Target, tellurite methyltransferase: MKDELAKNICRYRKEKGLTQEELARKLGATFQAVSKWETAHTLPDITLLPGLAQALDISVDRLLGYVSYDKQVTIYEEEYKGREYYWGVDPSKACLRVLELLPPSTHLKLLDIGCGEGKDAVFFARNGYDVTAFDISDAGIEKTKRLADKAGVRVNIFKADIMDFRLETAFDVLYSSGVLHYVKPQLREEIFANYKRFTNPNGLHVFNVFVRKPFIAPPPEKEPTACPWISGELFTHYHDWLIRECTELIFDCSSSGISHQHAMSTIIAQKVQA

Starting design, a 78-residue minibinder: DEELFLAHVRLPNGIEDLKLENPSEDEIYELFDEVDRIMEENPEVKEKDVHFFRYNGKEELLKRVNRNFDEVDDDDFF

Predicted starting complex, target first:
């Protein structure tokens, strides 16, 4: 941390075109203090960090070289670049269940949360849903745009982090496959409450999460660090909805080149209030 | 290549869903008879409250159809 902070102060100061004297003036510090910070001789007082980050036009996290657990620049980026799925799960069955339970008419809005390469988002758009999708991966967003163009459909796609994103308008279907197990435990109640609030009457949530089982070995190192769920935890969020389907299954996976198993909870829940 | 035939009957207090997997034509006509029975039991339900759909697994498309199996547009009379 001390050495990384020193490197970042020097790097970002130079990128802003500031001398050490100019940076010192912005902070109410001496030139000698800034010089000592950049050589890792001393640390800035913690109370200076917000002002330092502001002067360098970066976040405090970037200044410190801190990467939070809720960033998801991980397996999805590698998967999209490699053009292979990491999962052995076939999401097409879940997509078909949406069509069966809530067939599209004019104006049914669907949100694909963490859309990846956009296969499911484009499937829904081809079938007449008004599809909005987001993902954290630039590669996934570009593949989704290309796939939508090839299929002659529109998908409203944007970049967002599932940890930060909150709905502000209502949808008829919330769909997510292979993404929600990255939601940190402390955020789950807030995020799911937001998702449930912004769902129209008779609307569907179609979700899955990896769950931890004591008899299943941890996944290979190539898979991203996930925040595993406990069996039943996903389902308890929907105690006040009609649970159309809920299952837990164990499947074989070799996506990392090493044979292993995953346990996954899946749910289809329906909001039944008028 | 999975084929589905669906019927949705909008009732005052919810939707009744009927599904056939890879049905014969006779099975579809039996489903029409069941829908007719539901409508007889619920006089407020009119033909406009009944929607039929056919899913073609090869094309991966769900299409709305009428009782003669003609495709209908969602904008037709709705």
């Amino acid at each position: 941390m001390k050495d990384e902070l020193a490197k970042n102060i020097c790097r970002y100061r130079k990128e802003k075109g500031l001398t050490q004297e100019e940076l010192a003036r912005k902070l109410g510090a001496t030139f000698q203090a800034v010089s000592k910070w950049e050589t890792a001789h001393t640390l800035p007082d913690i109370t200076l960090l917000p002002g330092l980050a502001q002067a360098l036009d970066i976040s405090v996290d970037r200044l410190l070289g801190y990467v939070s657990y809720d960033k998801q620049v991980t397996i999805y980026e590698e998967e999209y670049k490699g053009r292979e799925y990491y999962w052995g799960v076939d999401p097409s069955k879940a997509c078909l269940r949406v069509l069966e339970l809530l067939p599209p008419s004019t104006h049914l809005k669907l949100l694909d949360i963490g859309c990846g390469e956009g296969k499911d988002a484009v499937f829904f758009a081809r079938n007449g849903y008004d599809v909005t999708a987001f993902d954290i991966s630039d590669a996934g967003i570009e593949k989704t745009k290309r796939l939508a163009d090839k299929a002659g459909v529109r998908v409203n796609i944007f970049k967002a982090d599932i940890m930060d994103f909150r709905l502000e308008t209502a949808f008829d279907v919330l769909y997510s496959s292979g993404v929600l197990h990255y939601v940190k435990p402390q955020l789950r109640e807030e995020i799911f409450a937001n998702y449930k609030r912004f769902t129209n009457p008779n609307g569907l949530h179609v979700f899955n999460v990896f769950v931890r089982k004591p008899f299943i070995a941890p996944p290979p190192e190539k898979e991203p660090t996930a925040c595993p769920w406990i069996s039943g935890e996903l389902f308890t969020h929907y105690h006040d909805w009609l649970i159309r389907e809920c299952t837990e299954l164990i499947f074989d996976c070799s996506s990392s080149g090493i044979s292993h198993q995953h346990a996954m909870s899946t749910i289809i829940a329906q909001k039944v209030q008028a | 290549d999975e084929e589905l035939f669906l019927a949705h009957v909008r009732l005052p207090n919810g939707i009744e869903d009927l599904k056939l997997e890879n049905p014969s034509e006779d099975e579809i006509y039996e489903l029409f008879d069941e829908v007719d029975r539901i409508m007889e039991e619920n006089p407020e339900v009119k033909e406009k409250d009944v929607h039929f759909f056919r899913y073609n697994g090869k094309e991966e498309l769900l299409k709305r159809v009428n009782r003669n199996f003609d495709e209908v547009d969602d904008d037709d009379f709705f």

The binder lays its strands against the target's helical residues Leu96, Leu99, Glu100, Phe123, Arg126 and Asn127, and against the target loop carrying Pro103. All structures and outcomes here are computed predictions, untested by experiment. Each trial edits the running best binder, initially the starting design.

## Trial 1

Problem. Binder Leu62, on strand 4, rests against target Leu99 and Pro103, and its backbone hydrogen-bonds to Asn127. Does L62T tighten or loosen the modelled complex?

Solution. It loosens it greatly, leaving no reliable pose. Threonine, shorter and more polar, probably cannot cover this hydrophobic patch.

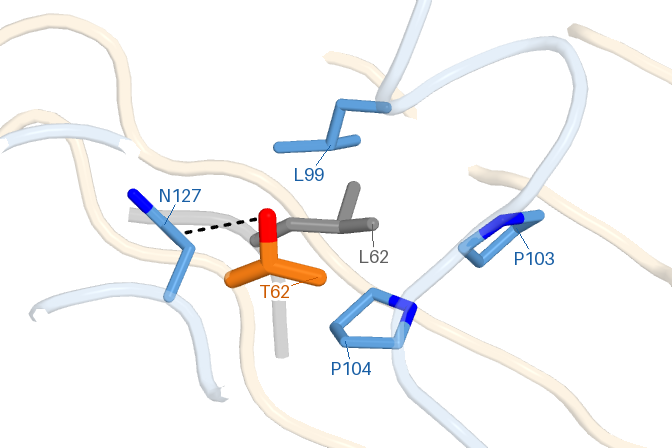
L62T, with the old side chain gray, the new one orange, and target Leu99, Pro103, Pro104 and Asn127 blue. The close-ups each come from a single predicted structure, whose polar contacts are dashed; the description keeps to bonds found in a majority of the models.

## Trial 2

Problem. E60M+L62S replaces binder Leu62 and Glu60, which touches target Phe123 and makes a backbone hydrogen bond to Asn127. Is the variant at least as good as the running best?

Solution. No, it is predicted to fall far short. Its placement is uncertain, and losing leucine may be explanation enough, though the edits are not separated.

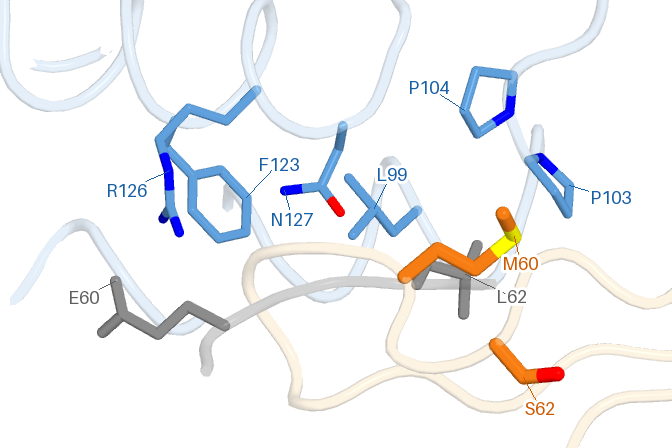
E60M+L62S, laid onto the earlier pose, near target Leu99, Pro103, Phe123 and Asn127.

## Trial 3

Problem. Binder Leu61 leans on target Arg126. Statement: L61S would impair recognition. True?

Solution. True, predicted recognition is impaired, and no clear pose emerges. Serine is probably too small to lie along arginine's hydrocarbon stem.

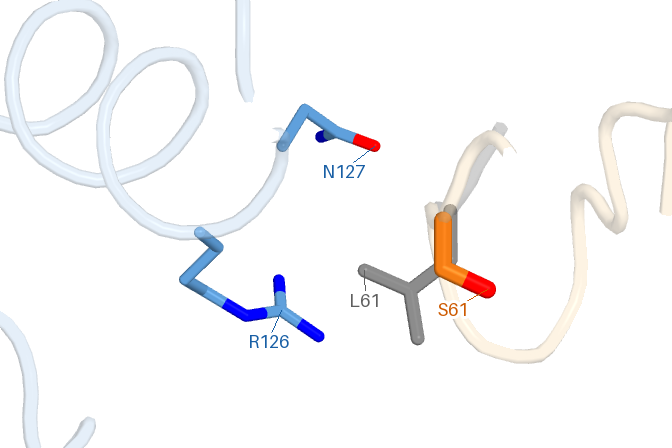
L61S beside target Arg126 and Asn127.

## Trial 4

Problem. H8N+L61W replaces binder Leu61 and strand 1's His8, which touches target Pro103 and hydrogen-bonds to Glu100's backbone. Does the modelled complex tighten or loosen?

Solution. It loosens sharply, with no dependable placement. Asparagine may lose packing, or tryptophan may be too bulky; either could be responsible.

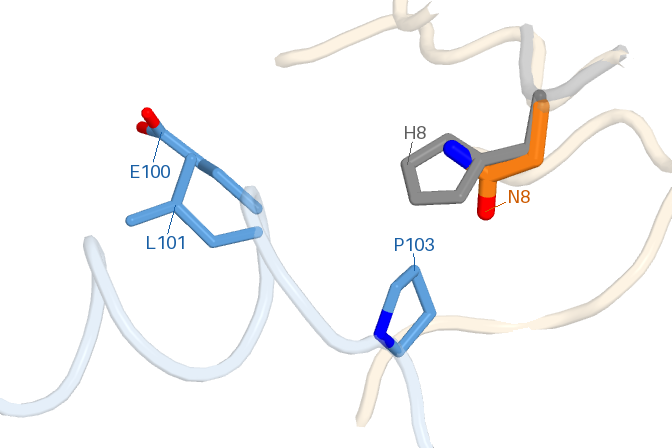
H8N, laid onto the earlier pose, near target Glu100, Leu101 and Pro103.

## Trial 5

Problem. H8V changes only binder His8, beside target Glu100 and Pro103. Does the variant reach the standard of the running best?

Solution. No, the prediction puts it far below, without a trustworthy pose. Valine, like asparagine, probably cannot reproduce the ring's fit against proline.

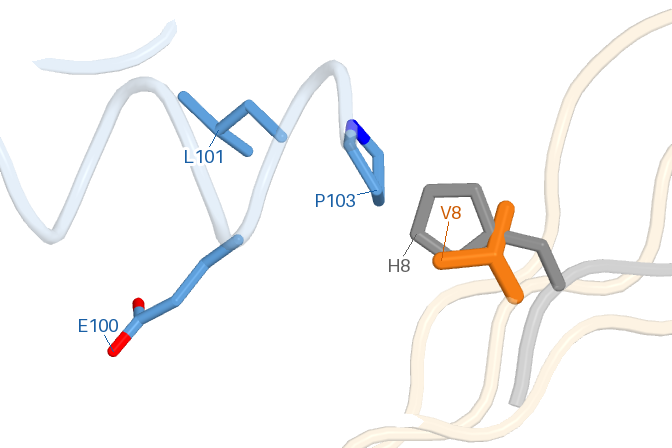
H8V beside target Glu100, Leu101 and Pro103.

## Trial 6

Problem. Binder Ile15 has no lasting contact, Asp17 forms a salt bridge with target Arg244, and Glu60 meets target Phe123 and Asn127. Statement: I15L+D17N+E60G would impair recognition. True?

Solution. Not true; predicted recognition improves, and all three edits are kept. The pose shifts: Leu15 meets target Asn202, Asn17 trades the salt bridge for target Leu101, and Gly60 retains the backbone bond to target Asn127.

Binder Lys19, His51 and Phe53 gain packing against target Glu100, Ser105 and Pro104, respectively. Binder Leu4 leaves target Leu96, and binder His8 loses its hydrogen bond. The new seating may explain the gain, but no single edit can be credited.

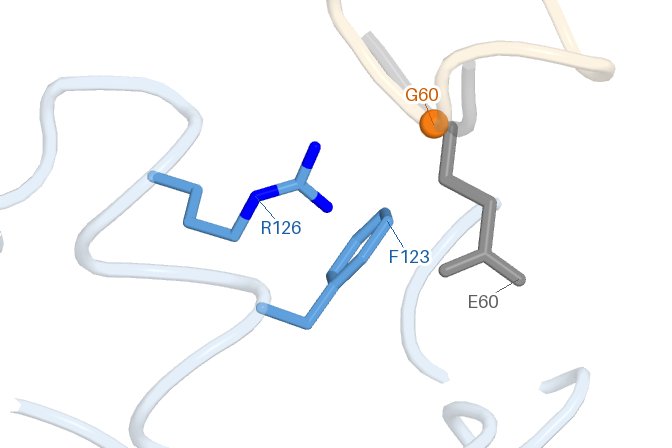
E60G beside target Phe123 and Arg126.

## Trial 7

Problem. Binder Leu11 only grazes target Gln273. Does L11S tighten or loosen the modelled complex?

Solution. It loosens it. Ser11 makes no persistent contact, and so small a change hardly explains the result. Leucine may support the binder's own fold.

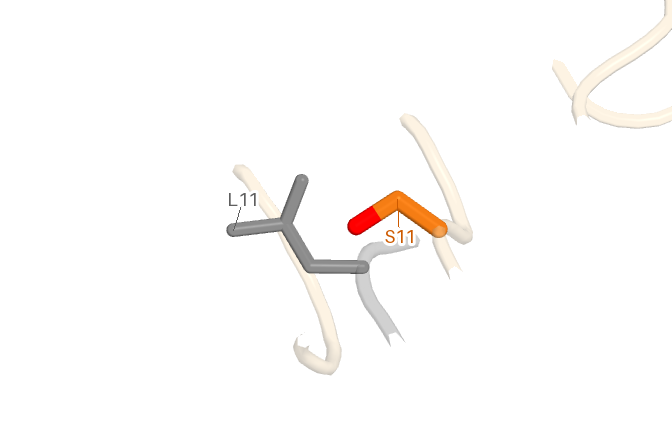
L11S, with no target residue near enough to draw.

## Trial 8

Problem. Binder Gly57 sits in a loop, without a regular target partner. Is the G57F variant at least as good as the running best?

Solution. Yes, it is predicted to surpass it, and the edit is kept. Phe57 reaches target Leu96, probably extending the hydrophobic interface. Binder Phe77 also gains contact with target Pro104.

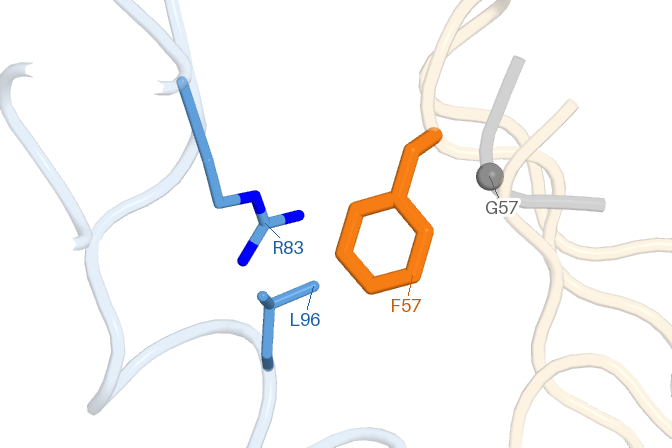
G57F beside target Arg83 and Leu96.

## Trial 9

Problem. Binder Leu15 touches target Asn202, binder Tyr55 covers target Leu96, Leu99 and Phe123, and binder Asp76 has no stable contact. Statement: L15F+Y55M+D76L would impair recognition. True?

Solution. True, predicted recognition suffers badly, and the pose becomes uncertain. Losing tyrosine's broad ring is a plausible cause, but the other edits may contribute.

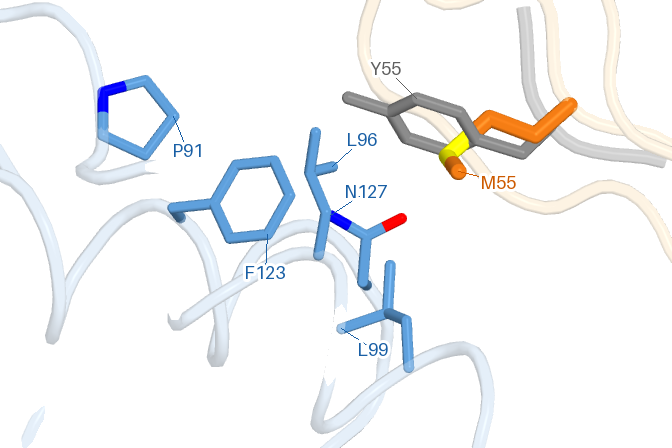
Y55M beside target Leu96, Leu99 and Phe123.

## Trial 10

Problem. Binder Val9 has no lasting contact, while His51 touches target Ser105 and hydrogen-bonds to its backbone. Does V9I+H51D tighten or loosen the modelled complex?

Solution. It tightens it, and both edits carry forward. Ile9 still lacks a target partner. Asp51 keeps touching target Ser105, whose backbone now bonds to binder Arg64 instead. Aspartate may position that arginine, or isoleucine may firm up the fold.

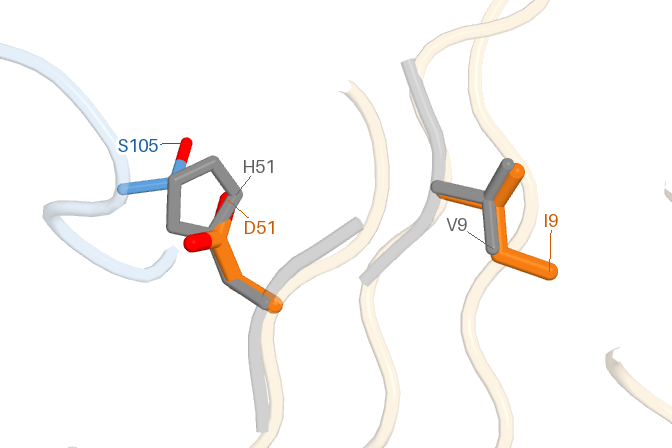
V9I+H51D, shown with target Ser105.

## Trial 11

Problem. Binder Phe53, on strand 3, lies against target Pro103 and Ser105. Does the F53V variant measure up to the running best?

Solution. No, it is predicted to fall far short, with no settled placement. Valine is hydrophobic too, but probably lacks the reach and flat face this loop suits.

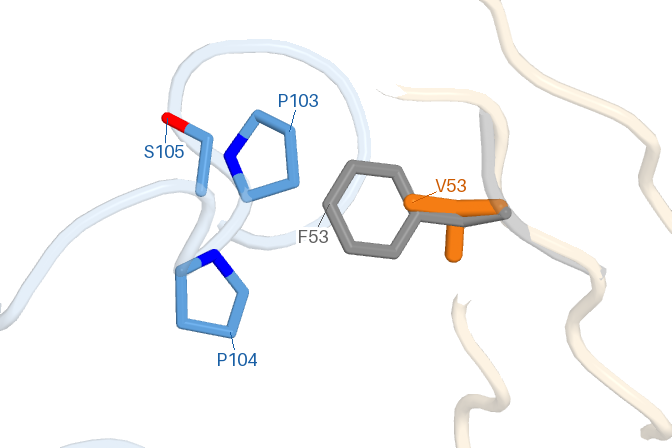
F53V, laid onto the earlier pose, near target Pro103, Pro104 and Ser105.

## Trial 12

Problem. L15F+K19R+F53Q replaces binder Leu15 and Phe53, next to target Asn202 and Pro103 respectively, and binder Lys19, which salt-bridges target Glu100 near the like-charged Arg97. Is it true that recognition would be impaired?

Solution. True, severely so in the prediction, which offers no reliable pose. Removing the ring at 53 may suffice, as F53V suggests, but each edit's share is unknown.

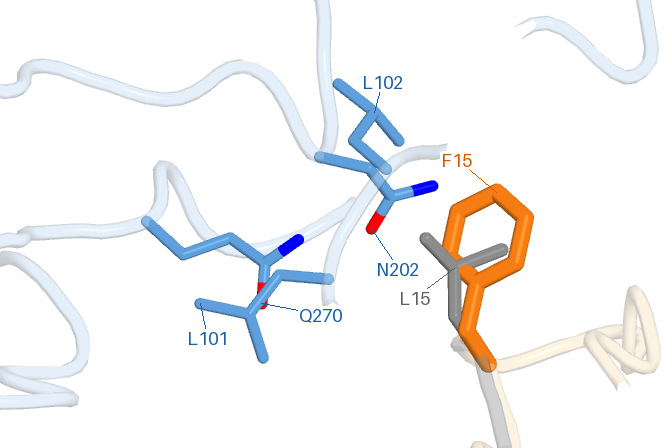
L15F, laid onto the earlier pose, near target Leu101, Leu102, Asn202 and Gln270.

## Trial 13

Problem. Binder Phe53 touches target Pro103 and Ser105, while the backbones of binder Glu59 and Gly60 bond to target Arg126 and Asn127. Does F53Y+E59S+G60P tighten or loosen the modelled complex?

Solution. It loosens it greatly, and the binder's position is unresolved. Proline restricts the backbone and lacks an amide hydrogen, so it may disrupt this bonding, though tyrosine and serine cannot be cleared.

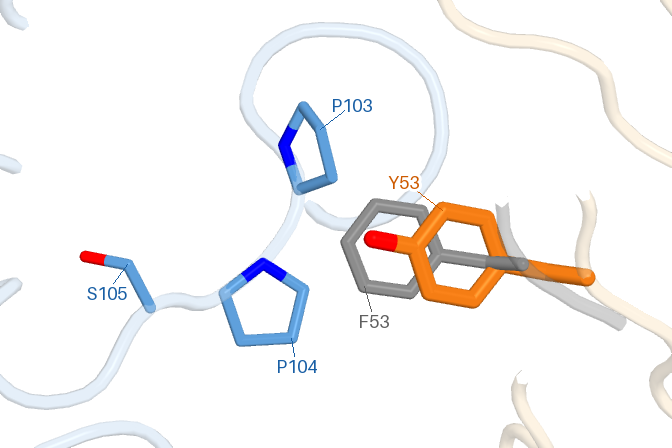
F53Y beside target Pro103, Pro104 and Ser105.

## Trial 14

Problem. E59N changes only binder Glu59, the loop residue bonded to target Arg126. Is the variant at least as good as the running best?

Solution. Yes, it roughly matches it in the prediction, but is not adopted. Asn59 keeps the backbone bond, which probably explains why this side-chain swap matters little.

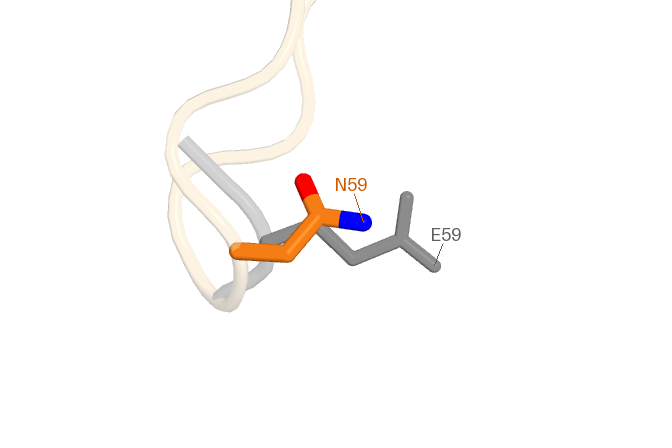
E59N, with no target residue near enough to draw.

## Trial 15

Problem. Binder Leu62 now nestles against target Leu99 and Pro104, still bonding to Asn127 through its backbone. Statement: L62R would impair recognition. True?

Solution. True, predicted recognition is greatly impaired, and no convincing pose remains. Like threonine, charged arginine probably fails to supply the nonpolar fit this patch needs.

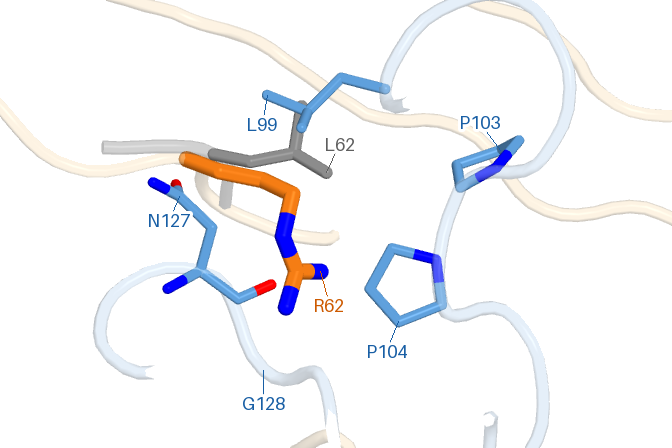
L62R, laid onto the earlier pose, near target Leu99, Pro103, Pro104 and Asn127.

## Trial 16

Problem. Binder Asp51 and Arg64 touch target Ser105, and the arginine hydrogen-bonds to the backbones of target Pro104 and Ser105. Does D51N+R64K tighten or loosen the modelled complex?

Solution. It loosens it. Asn51 keeps its contact, but Lys64 disengages, and binder Asn17 loses a hydrogen bond to target Leu101's backbone. Lysine probably cannot mimic arginine's forked hydrogen-bond donor, though neutralizing aspartate may also matter.

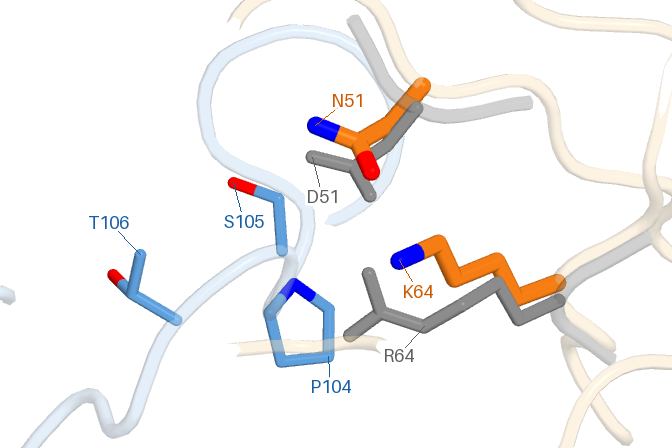
D51N+R64K beside target Pro104, Ser105 and Thr106.

## The overall best design

The best design carries V9I+I15L+D17N+H51D+G57F+E60G. It is predicted to be far better than the start, with a confidently modelled interface.

Final sequence: DEELFLAHIRLPNGLENLKLENPSEDEIYELFDEVDRIMEENPEVKEKDVDFFRYNFKEGLLKRVNRNFDEVDDDDFF

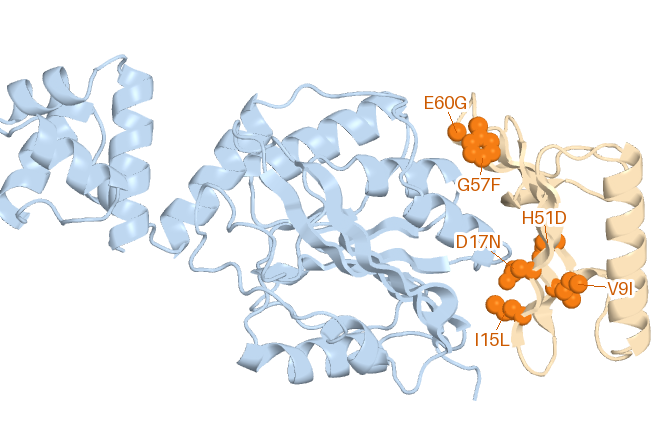
The final complex, with the target pale blue, the binder pale orange and side chains differing from the start as orange spheres.

## What this target wants

The predictions favor hydrophobic and ring-bearing side chains across the site. Binder Leu62 covers target Leu99 and Pro104, binder Tyr55 and Phe57 share target Leu96, and binder His8 and Phe53 both lie against target Pro103. Leucine also suits binder position 61, beside target Arg126.

Polar contacts complete the modelled interface. Binder Arg64, accompanied by Asp51, bonds to the target loop's backbone, binder Asn17 bonds to target Leu101, and binder Lys19 pairs with target Glu100. Binder positions 59, 60 and 62 hold target Arg126 and Asn127 through backbone bonds, with glutamate or asparagine acceptable at 59 and glycine at 60.

The predictions argue against polar or charged residues at binder position 62, valine in place of the rings at 8 and 53, and serine at 11 or 61. Phenylalanine at 15, methionine at 55, proline at 60 and lysine at 64 also merit caution, although each is tried only alongside other edits.